# Editing a minibinder against a DUF2487 family protein

The binder covers a surface of a DUF2487 family protein from Bacillaceae that is formed by several helices and their neighbouring loops, with acidic, basic and aromatic side chains lying close together. Every structure and outcome described here comes from computer prediction, not laboratory measurement.

Target sequence: MRWTPKDIDTFEEAREYIDTVLIPLVPVSFEKEMKQSASMYDFINMLTAAIENQFKGRIMLLPSLAYLTSLSIDKRMDQVKAWTAEVGSFKNICFITSDNEWKAREQELEGTLIWIPSIPLEHLEENQIRAMINDQARQVFDLFTRKWNES

Starting binder, 69 residues: SNRKILREFLRQLFKALRSGRSARIDLSALRELSDDDEDIRELKSLKPEIFSYDEIQRLFDKVFYVAFR

In silico complex, binder last:
Amino acid sequence: MRWTPKDIDTFEEAREYIDTVLIPLVPVSFEKEMKQSASMYDFINMLTAAIENQFKGRIMLLPSLAYLTSLSIDKRMDQVKAWTAEVGSFKNICFITSDNEWKAREQELEGTLIWIPSIPLEHLEENQIRAMINDQARQVFDLFTRKWNES
Amino acid sequence: SNRKILREFLRQLFKALRSGRSARIDLSALRELSDDDEDIRELKSLKPEIFSYDEIQRLFDKVFYVAFR
């Protein structure tokens, strides 16, 4: 399920099934790391689209939470905590990111952190991109299946 | 309607998913579906069996899509 008016209408009728919220965390830099931050954003967007496409009836994929890398990690954490508070009614709160700084402070997050190393997609042909994204998404599928089975 | 039948079947699947185990799924309601398209025909072609948790999860996503499209 995605953040669209049509899917929100469906959510109102299917709330009992949509028990997991997925919050992408993406860095935005305007200096020497600009291209790298765009590459992370591109990778996370494609990966989360593939994940949601597999779990349309269990996962609410939120719009990416974009943050400025010029802000301290504490200020970025405050933004994440504000979002977490708004979705606190969901049984499972999951964050997904390629940014290593979140991994270092994982214990401060009120949810599950899914950390995936970013892969630059600009060097790959369309078929290679699809295959790589699907391989990465499959590992996350297995993680979600195990998580839901433990409940 | 097909929509009502599919939503009731979806509730059975979700109840089975909450158990976290393999389950026998009652397919009798699917036989009442009208043959409107290929997705409906695929659901009506399912064989009675014990479904693993992973099979129930995949079936849930398929039925959800058809029920709410």

Initially, R3 and R7 in the binder's first helix form salt bridges with target E13, while its L10 and F14 rest against target Y17. In the fourth helix, Y53 and Q57 meet the target around T145 and W148, and F60, F64 and F68 cover the region around target A14, Y17 and G57.

1. R to E at position 11 leaves predicted affinity about the same and is not kept. The first-helix arginine only grazes target Y17. Glutamate hydrogen-bonds to that tyrosine but also approaches the like charge of target E16, so the two effects may cancel.

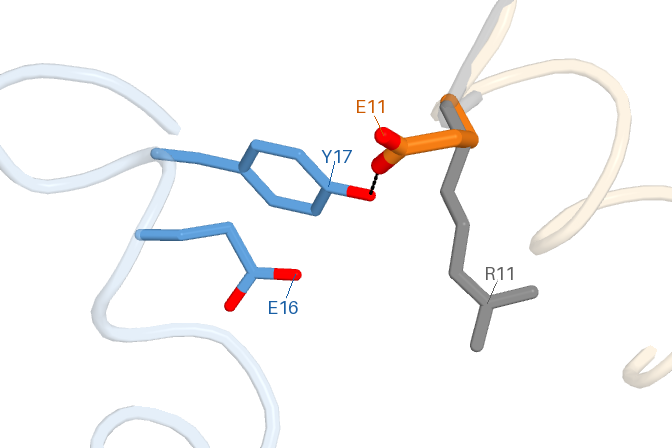
R to E at position 11 near target E16 and Y17, with the old side chain gray, the new one orange and target residues blue. These views use one predicted model apiece and draw its polar contacts as dashes; the description keeps to bonds found in a majority of the models.

2. F to H at position 64 is predicted to impair binding and is discarded. Phenylalanine lies against target M1, T10, A14, Y17, I18, K56 and G57, whereas the variant cannot be placed with confidence. A smaller, polar ring probably suits this largely nonpolar site poorly.

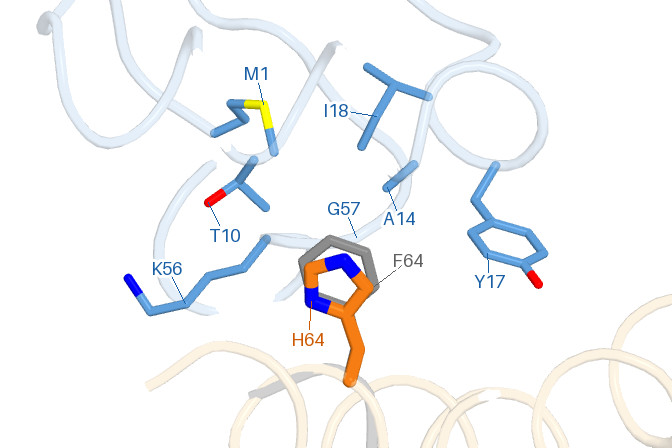
F to H at position 64, overlaid on the earlier pose, with target M1, T10, A14, Y17, I18, K56 and G57.

3. Y to V at position 65 is predicted to improve binding, giving a new best design so far. This fourth-helix tyrosine has no lasting contact, but valine touches target K56, perhaps because a compact side chain fits better against the lysine's hydrocarbon stem.

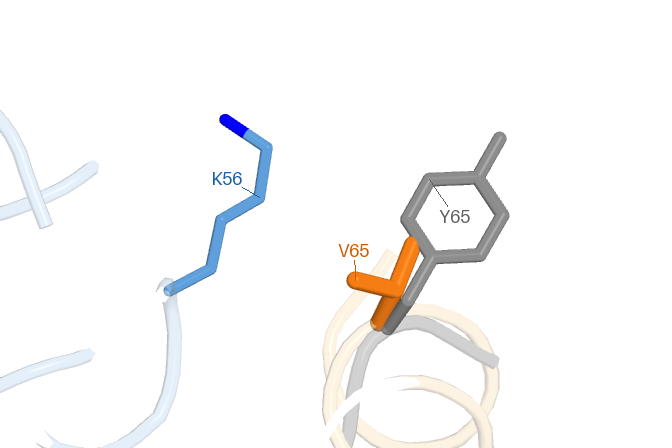
Y to V at position 65 beside target K56.

4. S to D at position 34, I to E at position 50 and V to L at position 66 are together predicted to be neutral and are left behind. Neither the two loop positions nor position 66 in the fourth helix engages the target consistently, before or after. Binder Y53 loses a hydrogen bond to the backbone of target N149, at little apparent cost.

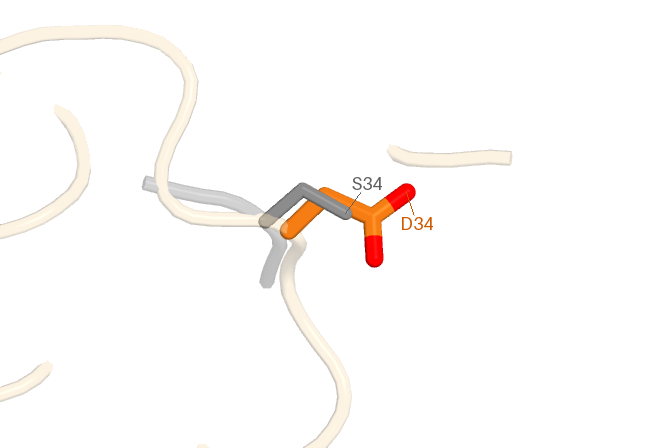
S to D at position 34, with no target residue near enough to draw.

5. With R to K at position 11, F to Y at position 14 and D to N at position 61, predicted affinity rises, and all three are carried forward. Position 11 still only brushes target Y17. Y14 retains the ring contacts with target Y17 and R58 and adds hydrogen bonds to D19 and the E16 backbone. N61 keeps aspartate's bond to the target K56 backbone, adds one to the N53 backbone, and rests on Q54 instead of F55. The added bonds may outweigh contacts lost by binder Y53, Q57 and F64, though this round cannot apportion credit.

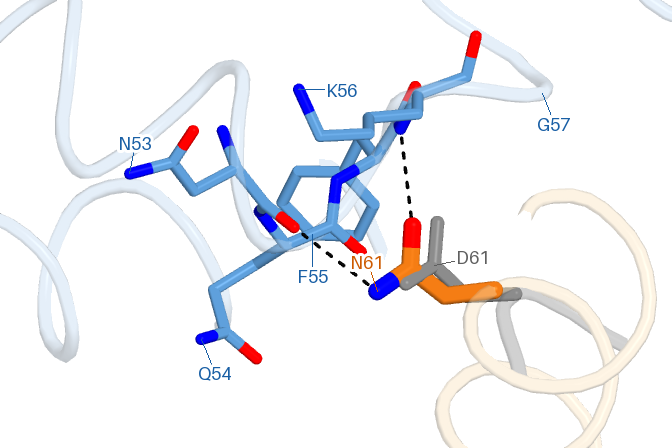
D to N at position 61 beside target N53, Q54, F55, K56 and G57.

6. The combination of Y to I at position 53, D to Q at position 54 and F to I at position 60 ranks lower and is dropped. I53 preserves contact with target T145 and N149, and Q54 meets T145 without aspartate's like-charge approach to target D142. However, I60 hardly reaches target G57, where phenylalanine covered Y17, G57 and R58. Binder Y14 also trades its two hydrogen bonds for one to the target G57 backbone. Lost ring packing is a plausible cause.

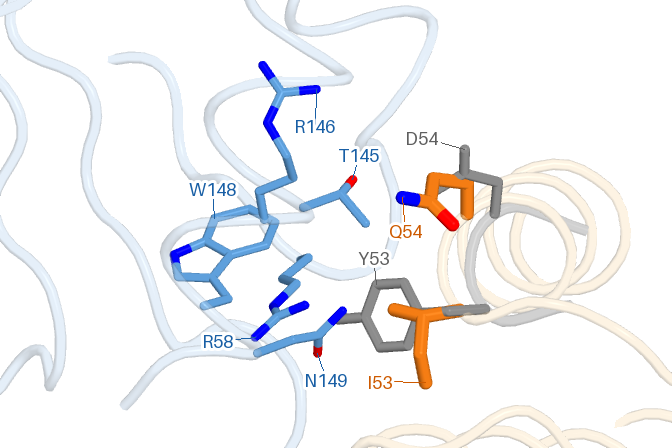
Y to I at position 53 and D to Q at position 54, with target R58, T145, R146, W148 and N149.

7. R to N at position 7, Y to Q at position 14 and N to L at position 61 yield a design predicted to bind far more weakly, which is set aside. No reliable pose emerges. The edits remove the charge paired with target E13, the ring against Y17 and the amide bonded to the N53 and K56 backbone, and any of these losses could matter.

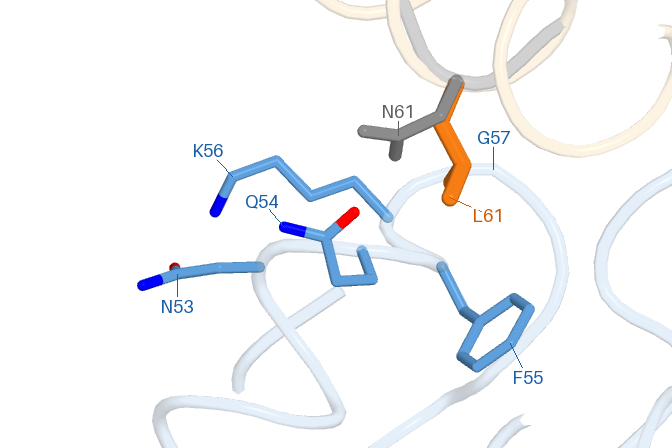
N to L at position 61, overlaid on the earlier pose, with target N53, Q54, F55, K56 and G57.

8. R to Y at position 7, Y to G at position 14, Y to Q at position 53 and D to K at position 54 are jointly predicted to be strongly deleterious, and none is retained. The binder's placement becomes uncertain. Lysine might complement target D142, but the variant gives up a charge facing target E13 and the rings against Y17 and T145. Glycine may also destabilize the first helix.

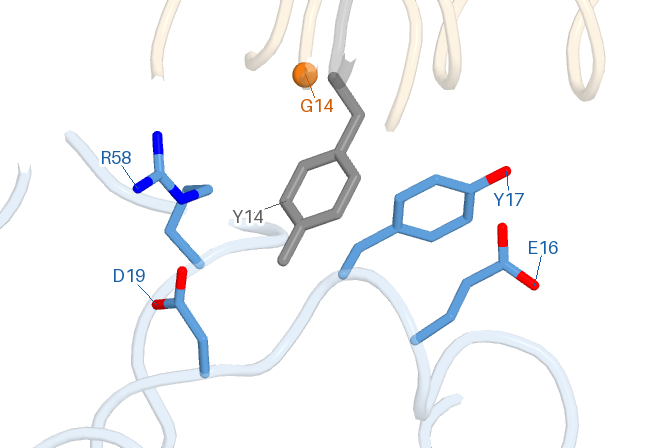
Y to G at position 14, with target E16, Y17, D19 and R58.

9. After R to L at position 7, Y to F at position 53 and F to I at position 64, predicted affinity falls sharply, so the best design so far stands. There is no trustworthy pose to inspect. Leucine cannot form a salt bridge with target E13, position 53 loses its hydroxyl, and isoleucine may underfill the site around target A14, as histidine may have done. Their separate effects are unknown.

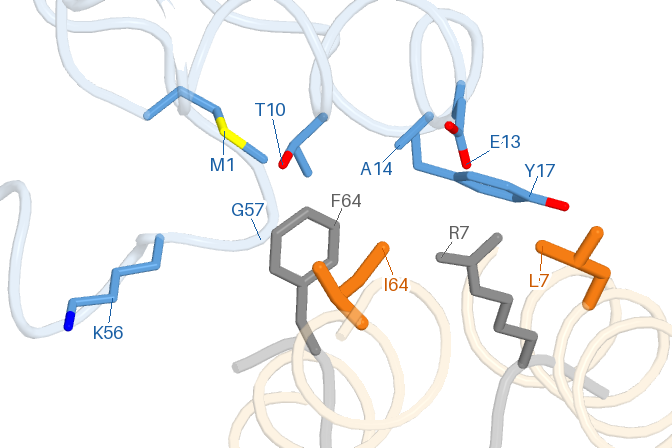
F to I at position 64 and R to L at position 7, with target M1, T10, E13, A14, Y17, K56 and G57.

10. N to T at position 61 is predicted to weaken binding and is not adopted. Threonine bonds to the target Q54 backbone in place of N53 and K56, suggesting that it is too short to bridge them. Binder Y14 shifts from target R58 toward D19 and K91, and binder F64 loses touch with target M1 and T10.

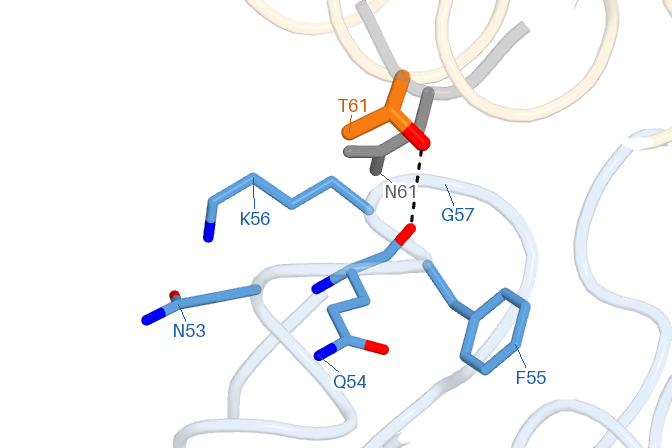
N to T at position 61 beside target N53, Q54, F55, K56 and G57.

11. L to V at position 10, S to K at position 19, D to N at position 54 and R to I at position 58 produce a design predicted to bind more tightly, now the best design so far. V10 stays against target Y17, and position 19 remains free of steady contacts. N54 removes a negative charge near target D142 and rests on F141. Binder I58 also meets F141, where arginine only skimmed target Q54. Reduced repulsion and new packing probably contribute, although no edit is tested alone.

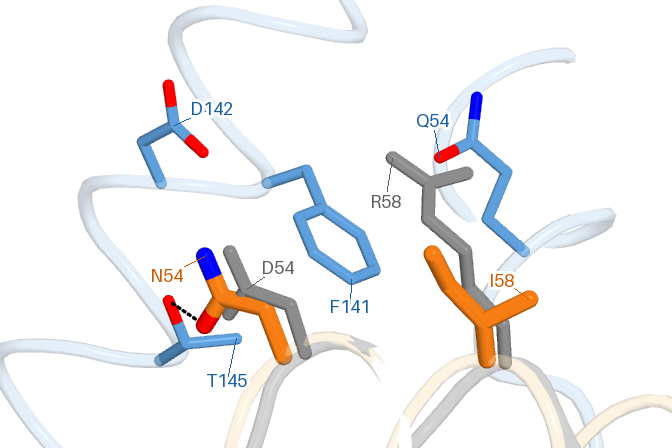
D to N at position 54 and R to I at position 58, with target Q54, F141, D142 and T145.

12. R to K at position 7 makes little difference to predicted affinity, and arginine stays. Lysine preserves the salt bridge with target E13, suggesting that either positive side chain serves.

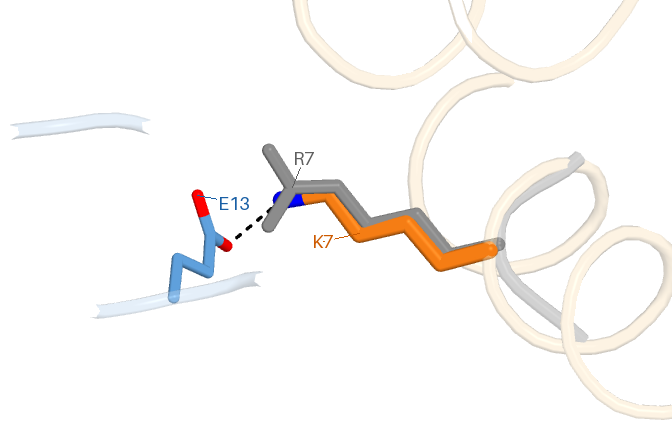
R to K at position 7 beside target E13.

13. N to D at position 61 ranks lower, so asparagine remains. Aspartate keeps the contact with target Q54 and the bond to the K56 backbone but loses the bond to N53. Unlike an amide, a carboxylate cannot donate a hydrogen bond to a backbone carbonyl, which may explain the difference. This reversal supports a contribution from N61 in round 5.

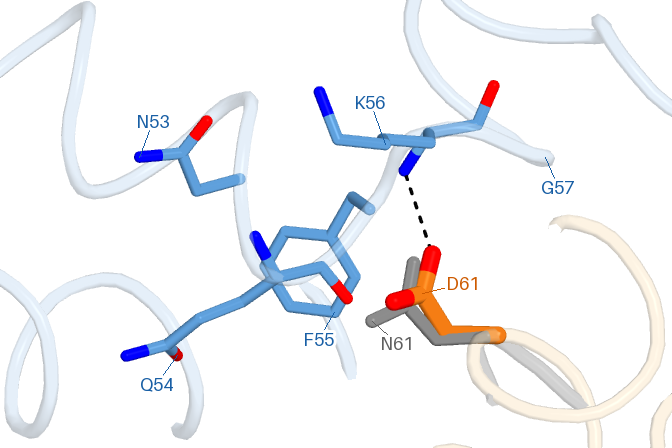
N to D at position 61 beside target N53, Q54, F55, K56 and G57.

14. R to G at position 21 and D to S at position 37 are together predicted to be beneficial, and both are kept. Neither loop position previously has a steady contact, and S37 still has none. G21 forms a backbone hydrogen bond with target N149, possibly helped by glycine's flexibility. Binder Y14, R18 and Y53 gain packing against target D19, K91 and W148 respectively, while binder F60 parts from target R58.

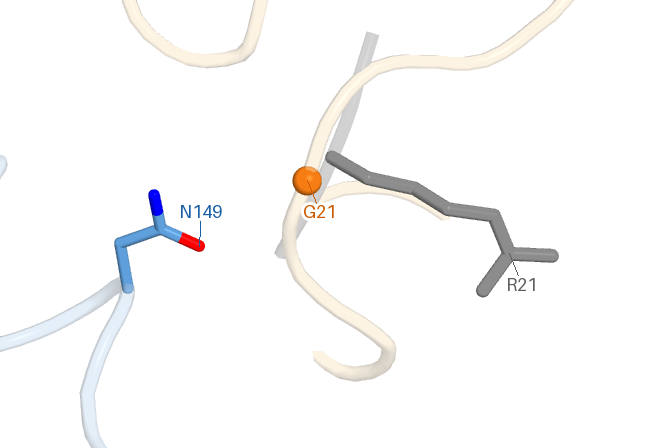
R to G at position 21 beside target N149.

15. R to I at position 7 with L to A at position 17 is predicted to impair binding severely, and the pair is rejected. Isoleucine merely brushes target E13 and Y17, with no salt bridge, while position 17 stays in marginal contact with target R58. Binder K11 and F60 gain packing, but Y53 loses its hold on target R58 and W148. The missing charge is a likely cause, though alanine could also loosen the binder's own packing.

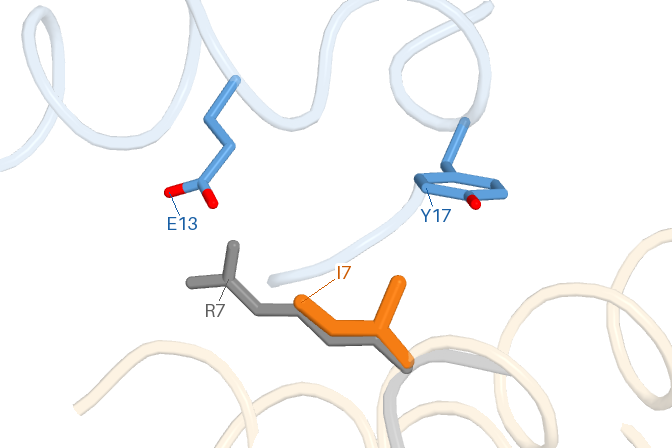
R to I at position 7 near target E13 and Y17.

16. With F to Y at position 60, the design ranks far lower, and phenylalanine is retained. The original ring lies against target Y17 and G57, whereas the variant has no dependable pose. The added hydroxyl may find neither room nor a bonding partner there.

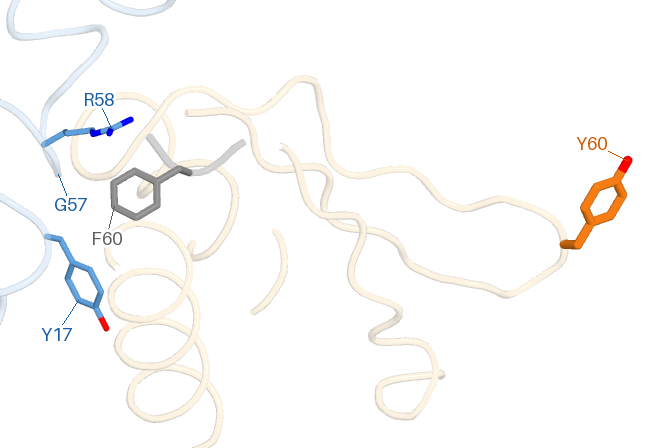
F to Y at position 60, overlaid on the earlier pose, with target Y17, G57 and R58.

17. R to Q at position 18, I to E at position 58, F to H at position 60 and V to L at position 66 together lower predicted affinity and are not carried forward. Q18 removes a positive charge near target R58 and K91 but also gives up packing against K91. E58 no longer meets target F141, H60 touches G57 but not Y17, and position 66 still makes no steady contact. The lost packing probably outweighs any relief of repulsion.

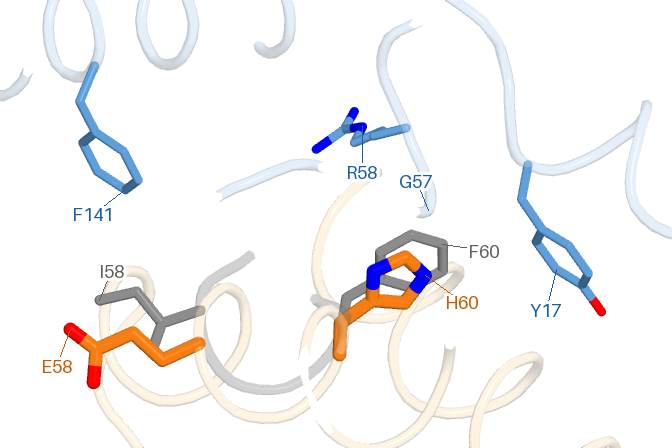
F to H at position 60 and I to E at position 58, with target Y17, G57, R58 and F141.

The best design overall comes from round 14 and includes the edits of rounds 3, 5 and 11. It has a confidently modelled interface and is predicted to bind far more tightly than the start.

Final binder: SNRKILREFVKQLYKALRKGGSARIDLSALRELSDDSEDIRELKSLKPEIFSYNEIQILFNKVFVVAFR

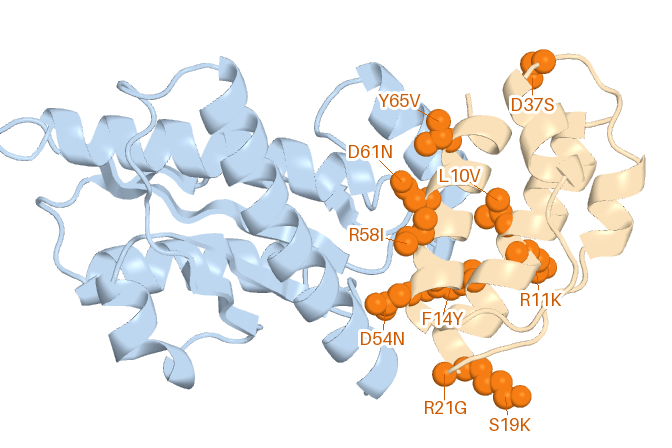
The final complex, with the target pale blue, the binder pale orange and side chains that differ from the start as orange spheres.

The predictions favor a binder with nonpolar packing flanked by specific polar contacts. At its centre they favor phenylalanine at position 60, against target Y17 and G57, and at position 64, against the patch around A14. Asparagine suits position 61, facing the backbone of target N53 to K56, and valine suits position 65, beside K56. Arginine or lysine at position 7 complements target E13. Binder R3, Y53, Q57 and F68 also carry the modelled interface, though none is tested alone.

With less certainty, because they arrive alongside other edits, the predictions favor tyrosine at position 14 near target E16 and D19, glycine at 21 near N149, and neutral asparagine at 54 with nonpolar isoleucine at 58 against F141. They argue against tyrosine at position 60, histidine at 64, and aspartate or threonine at 61. Every design that loses the positive charge at position 7, or replaces phenylalanine at 60 or 64, also ranks lower.